Side-chain replacements in a nanobody against a RelE/ParE family toxin

The starting design is a 119-residue nanobody modelled against a RelE/ParE family toxin from a type II toxin-antitoxin system of Caulobacteraceae. All structures and binding outcomes here are computer predictions, not measurements.

Target sequence: MKRRVVLARAVERDLVRLSDFLAGKSPQAARRSADAIKAAVRSLETFALRGRVTASDLRELNVDFGRDGYVIQYRVEPEIVLVLRISHALEDREP

Starting nanobody: QVQLAETGGGLVQPGGARTLSCAASESISSISAVGWYRQAPGKPRELVAEIPGAFLINYGDSLKGRFTISRDNAANTVNLQMNNLAPEDTALYYCNAILLRNGKVYNYWGQGTQVTVSS

Predicted structure:
């Protein structure tokens, strides 16, 4: 069962913030981080239910990277996976 | 309500190229996802290319490399560059936009523009 993945506009700012943090330390790590996030987001097209349920229509998918990794917050609809936020695992996450 | 208007269709020779353009009634920077789909007679509508978000671009099967989707914020258009066209690319090409507003998903379609590839 395949769903179209759509990113909320807030995700663009999230990705810039996450990339800027790593780019100051290691441009290579920033690229690897972006690739890991991209792969996890794309996986939701086929495996939309792989993230844990956090509320009635909300899910979180952990992305392993470095010590703490990232969290993708998303919602599953009949034909769409809506990615709402992407944050570092230690960041405050609001719906 | 977002209105989408496609232009750029027409008759093209095999091996030729064509750029389709989709003008939106709202700023495309406020639209969450944009894409191009196509439907040939007797076939289901299929993905050609989409930008589901800032860094992702998806293409239909076997179209990557020949087709390129892009946003042009200055012109407020979503463009589809098609290269090395073949008769199997003949279809009605539709622009699509997804708007997220007040927690709801709104899905808008254009009327389509015909691309016909003939020898």

Residues are numbered sequentially along each chain, not by an antibody scheme. The nanobody lies across the target strand running from Arg4 to Leu7, with its Tyr37, Glu50, Asn96 and Ile98 gathered around Arg4. Its CDR2 loop reaches helical target residues, including Glu12, Leu15, Lys38 and Arg42, while CDR3 extends to the target's Arg75 and Leu82. Each candidate is made from the running best, initially this design, and compared with it.

1. With G35D, G53A, F55Y and G103P, the candidate is expected to be a much weaker binder. In the starting nanobody, CDR2's Phe55 rests against the target's Leu7, Leu15 and Lys38, and the backbone of CDR3's Gly103 hydrogen-bonds to target Arg75. The other two glycines make little or no contact. No reliable pose emerges, and the loss cannot be assigned to any one replacement.

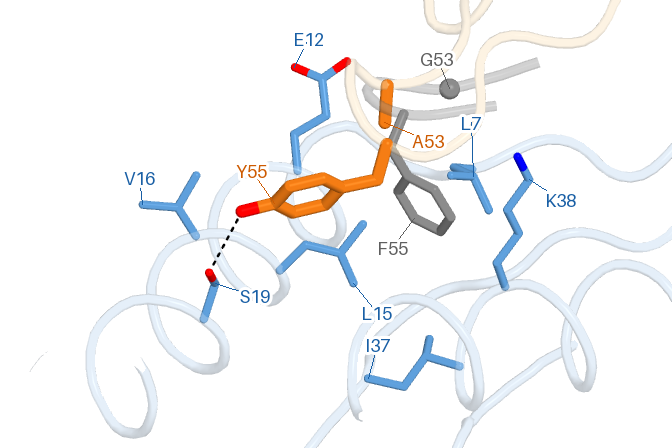
F55Y and G53A near target Leu7, Leu15 and Lys38, with old side chains gray, new ones orange and target residues blue. Dashes in these pictures mark polar contacts in a single prediction; the text counts only contacts that most of the models share.

2. G35V alone is expected to make a far weaker binder. Gly35, in CDR1, has no steady contact with the target, and the valine variant cannot be placed with confidence. Contacts do not explain this, though there may be little room for a side chain here.

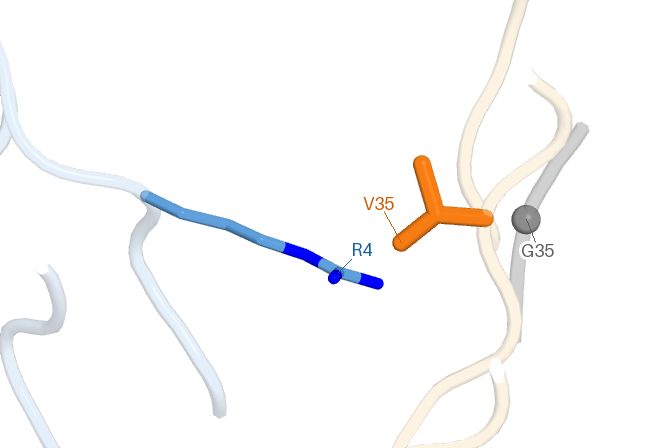
G35V near target Arg4, with the variant laid onto the earlier pose.

3. The E50I candidate is also expected to bind much more weakly. CDR2's Glu50 forms a salt bridge with target Arg4, which an uncharged isoleucine cannot do. The pose becomes uncertain, suggesting that this charge pair helps anchor the nanobody.

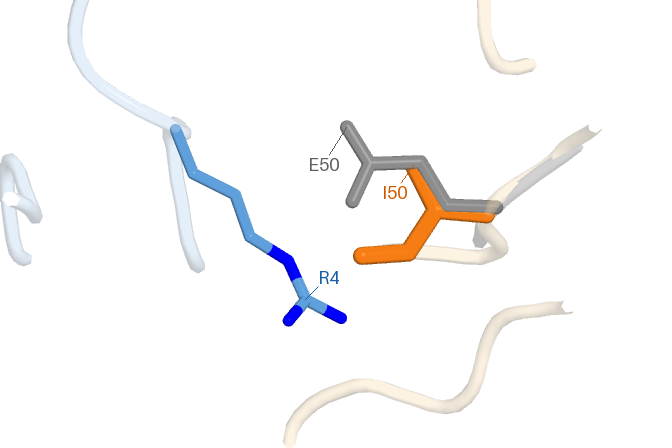
E50I beside target Arg4, with the variant overlaid on the earlier pose.

4. After I98N, a much weaker binder is expected. CDR3's Ile98 lies against the target's Arg4 and Val6, and with asparagine no dependable pose is found. A polar amide is probably a poor partner for valine and the hydrocarbon stem of arginine.

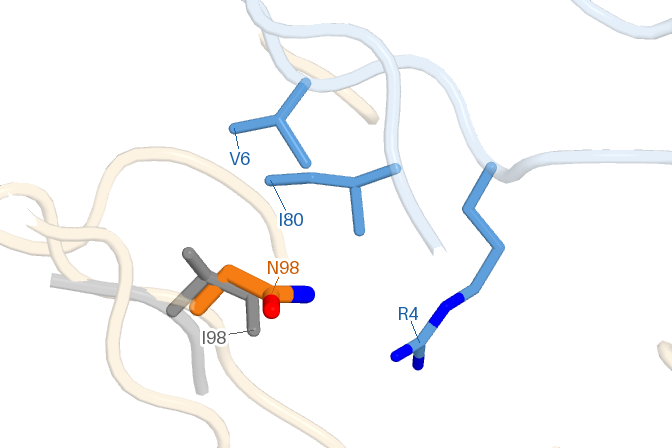
I98N with target Arg4, Val6 and Ile80.

5. Combining S32I, P52F, N96Q and V105Y gives what is expected to be a far weaker binder. Originally, the nanobody's Pro52 shares a backbone hydrogen bond with target Leu7 and its Asn96 hydrogen-bonds to target Arg4, while its Ser32 and Val105 only graze the surface. Every replacement adds bulk, so crowding is plausible, but without a trustworthy pose it cannot be located.

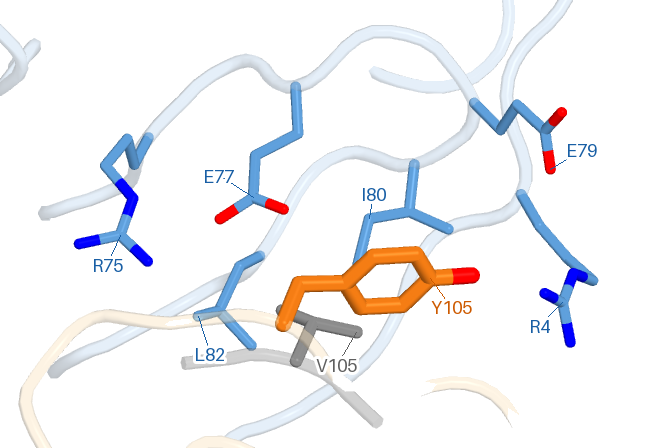
V105Y among target Arg75, Glu77, Ile80 and Leu82.

6. The I98L candidate is expected to be a weaker binder. Leucine keeps this CDR3 position's contact with target Arg4 but loses the one with Val6. Together with the asparagine result, this suggests that the site needs both hydrophobicity and a shape like isoleucine's, which branches close to the backbone.

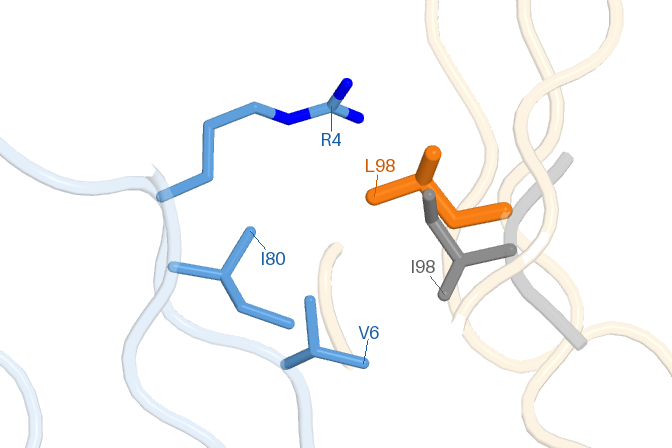
I98L with target Arg4, Val6 and Ile80.

7. With I57W, expected binding is far weaker. CDR2's Ile57 hydrogen-bonds to target Arg42 through its backbone, which tryptophan could in principle also do. Yet the model finds no convincing pose, perhaps because the large ring disturbs the loop.

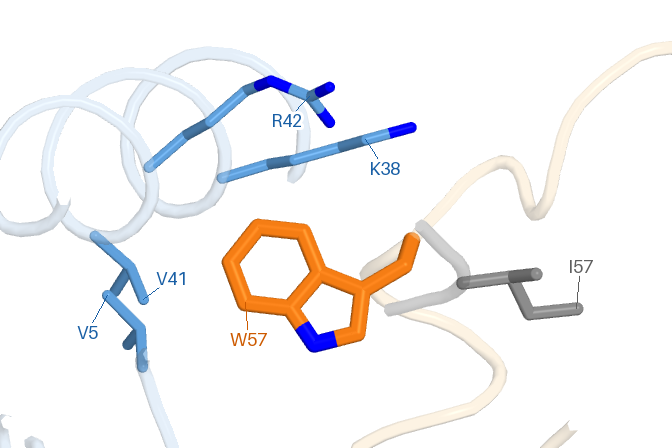
I57W near target Lys38, Val41 and Arg42.

8. S30N, F55L and G103N together are expected to give a weaker binder. The nanobody's Asn30 only brushes target Arg9, as serine did, and Asn103 keeps the backbone bond to target Arg75. Leu55, however, holds none of phenylalanine's contacts. The nanobody's Ile57 also loses its bond to target Arg42, and its Glu50 comes near the like-charged target Glu45. CDR2 appears less well seated.

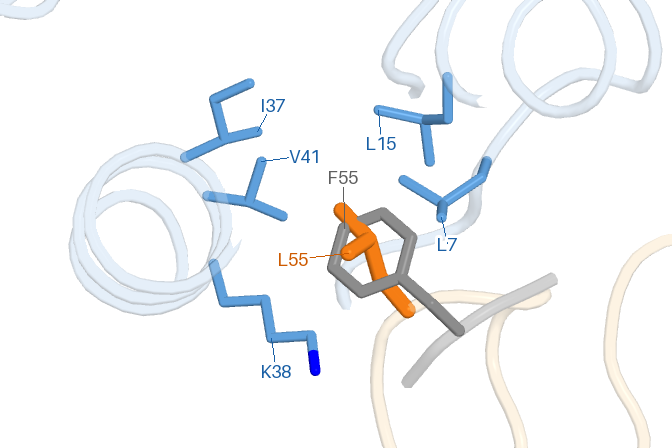
F55L with target Leu7, Leu15, Lys38 and Val41.

9. The candidate carrying P52V, F55L, G103N and V105P is expected to be a stronger binder. In CDR2, Val52 trades proline's backbone bond for side-chain contact with the target's Val5 and Leu7. Leu55 now nestles among target Leu7, Leu15, Lys38 and Val41, and Ala54 gains a backbone bond to target Glu12. In CDR3, Asn103 retains the bond to target Arg75, while Pro105 settles against target Glu77 and Ile80. The nanobody's Ala33 loses its contact with target Val6. F55L and G103N also appear in candidate 8, so their value seems to depend on the accompanying replacements. All four are carried forward in the new running best.

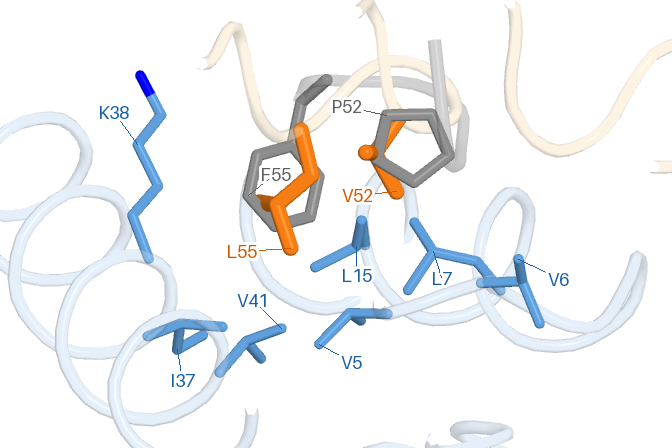
F55L and P52V with target Val5, Leu7, Leu15, Lys38 and Val41.

10. A54S is expected to make a stronger binder again. CDR2's Ser54 keeps alanine's backbone bond to target Glu12 and adds a second hydrogen bond to the same residue. A small hydroxyl suits a carboxylate and probably accounts for the gain. This becomes the running best.

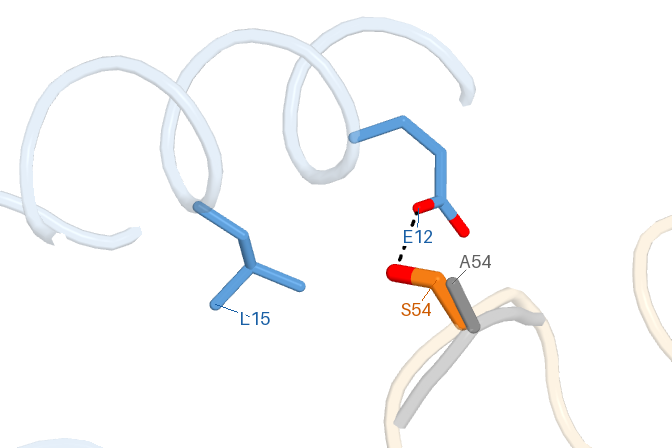
A54S beside target Glu12 and Leu15.

11. With S30N alone, the candidate is expected to bind about as well as the running best. CDR1's Ser30 has no steady target contact, whereas asparagine hydrogen-bonds to target Arg9. The new bond may merely replace bonds to water. The running best is unchanged.

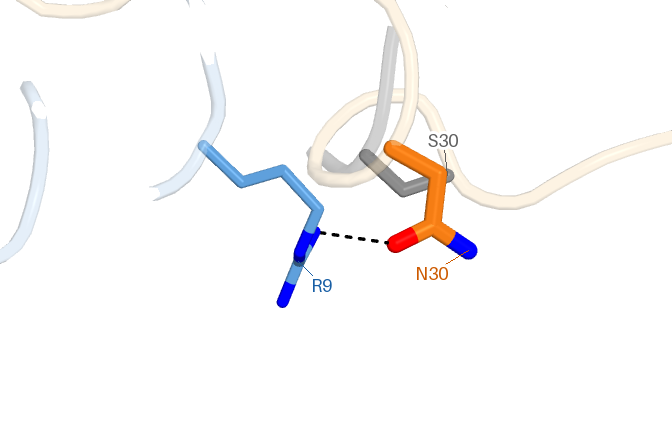
S30N beside target Arg9.

12. A stronger binder is expected from S30N, A33V and R101V together. Asn30 again bonds to target Arg9. Where CDR1's Ala33 only skims target Arg4, the larger valine presses against target Val6, although the neighboring Ser32 loses a hydrogen bond to the backbone of target Leu7. CDR3 position 101 makes no steady contact as either arginine or valine. Since S30N alone changes little, the added hydrophobic contact is a plausible cause, but a contribution from R101V cannot be excluded. All three enter the running best.

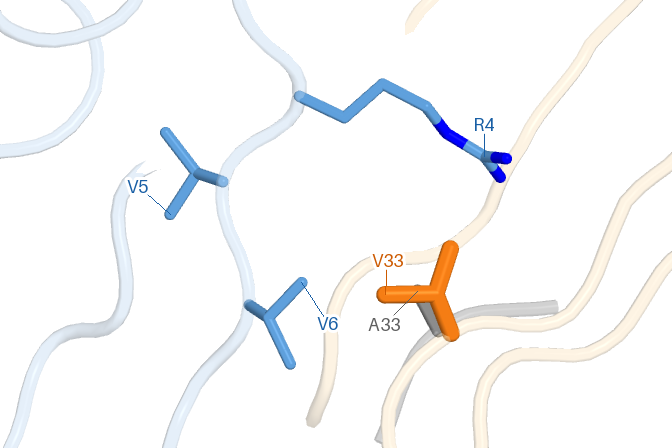
A33V with target Arg4, Val5 and Val6.

13. The S54Q, I57A and L100T candidate is expected to be a much weaker binder. Gln54 keeps only the backbone bond to target Glu12. CDR3's Leu100 covers the target's Val6, Ala8 and Leu82, which the smaller, polar threonine hardly reaches. These losses apparently outweigh new contacts from the nanobody's Ala57, Ser32 and Asn103 to the target's Arg42, Leu7 and Leu84, respectively.

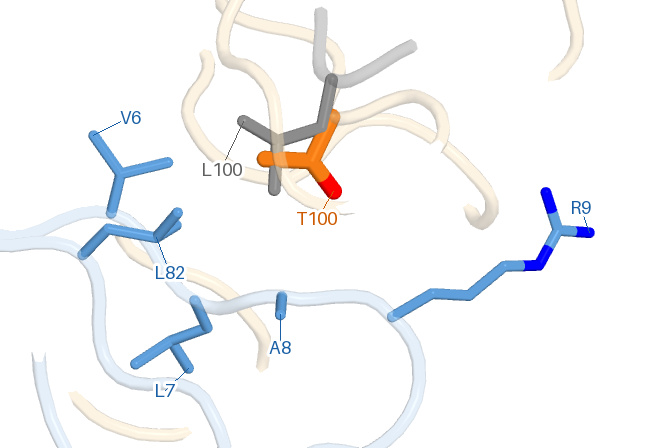
L100T with target Val6, Ala8 and Leu82.

14. L55Y, I57M, N103Q and N107D are together expected to yield a far weaker binder. Of leucine's target partners, Tyr55 retains only Leu15. The longer Gln103 gives up asparagine's backbone bond to target Arg75 and its close fit against Leu82. Met57 gains a backbone bond to target Arg42, and CDR3's Asp107 forms a salt bridge with target Arg4, but these evidently do not make up for the losses.

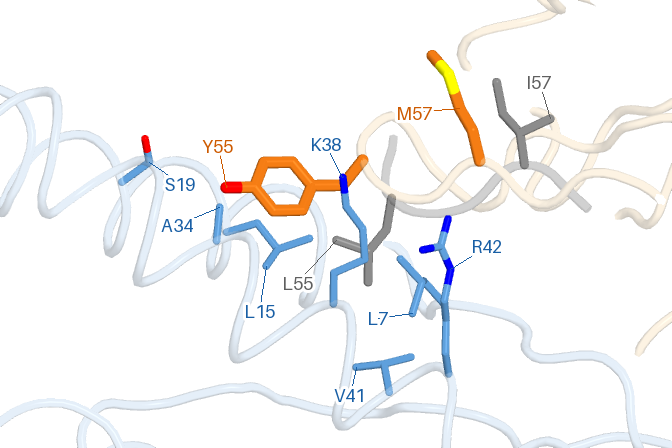
L55Y and I57M near target Leu7, Leu15, Lys38 and Arg42.

15. V34I leaves expected binding essentially unchanged. This CDR1 position has no steady target contact with either side chain, which fits the neutral result. The running best keeps valine.

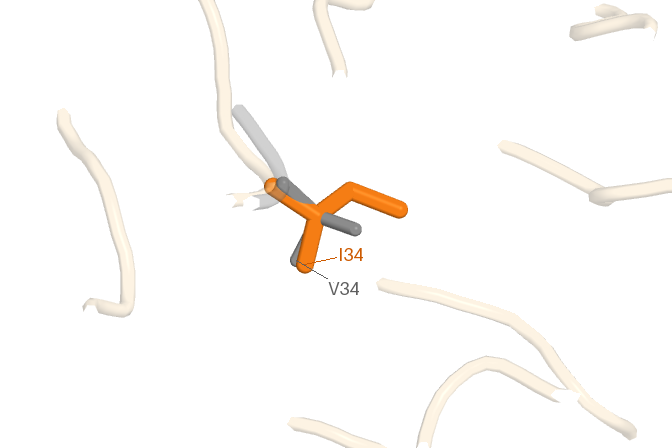
V34I, with no target residue close enough to be drawn.

16. With L55K, I57V and N58H, the candidate is expected to be a much weaker binder. Lys55 loses all of leucine's contacts, and its charge probably suits neither the hydrophobic patch nor target Lys38. His58 leans on target Arg42 without asparagine's hydrogen bonds to Arg42 and Glu45, while Val57, like isoleucine, only grazes Arg42. The pose shifts, and the nanobody's Leu100 parts from target Ala8.

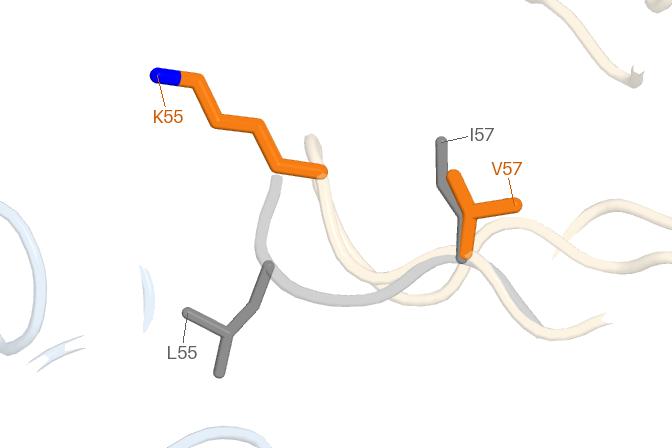
L55K and I57V, with the old binder laid onto the new pose and no target residue close enough to be drawn.

The best design overall is candidate 12, which carries S30N, A33V, P52V, A54S, F55L, R101V, G103N and V105P. Its interface is predicted with confidence, and it is expected to be a much stronger binder than the starting design.

Final nanobody: QVQLAETGGGLVQPGGARTLSCAASESISNISVVGWYRQAPGKPRELVAEIVGSLLINYGDSLKGRFTISRDNAANTVNLQMNNLAPEDTALYYCNAILLVNNKPYNYWGQGTQVTVSS

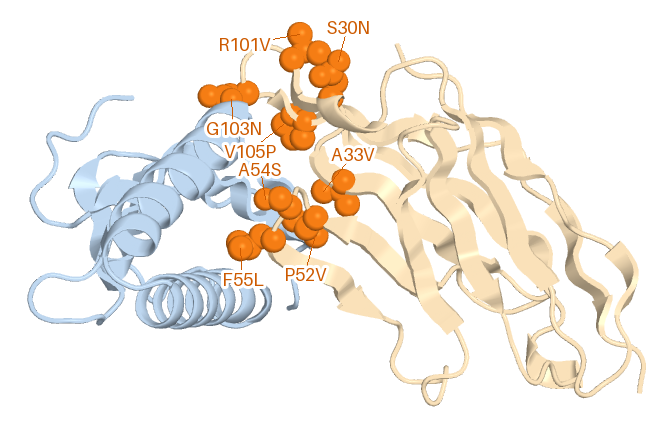
The final complex, with the target pale blue, the binder pale orange and side chains that differ from the start as orange spheres.

The predictions favor a binder that meets target Arg4 with an acidic Glu50, alongside the hydrogen-bonding Tyr37 and Asn96, and covers the rest of that strand with aliphatic side chains: Val33, Val52, Leu100 and, in particular, isoleucine at 98. In CDR2, they favor a small hydroxyl at 54 for target Glu12, a hydrophobic residue at 55 for the patch around target Leu7 and Leu15, and Asn58 for target Arg42 and Glu45. In CDR3, Asn103 and Pro105 suit the surface at target Arg75, Ile80 and Leu82, although neither is tested alone.

They disfavor replacing the nanobody's Gly35 with valine, removing the charge at 50, putting tryptophan at 57 or exchanging Ile98 for asparagine or leucine. Tyrosine or lysine at 55 and threonine at 100 also look unfavorable, though they appear only in combinations. An extra hydrogen bond or salt bridge is not reliably a predicted gain, least of all when hydrophobic contacts are lost alongside it.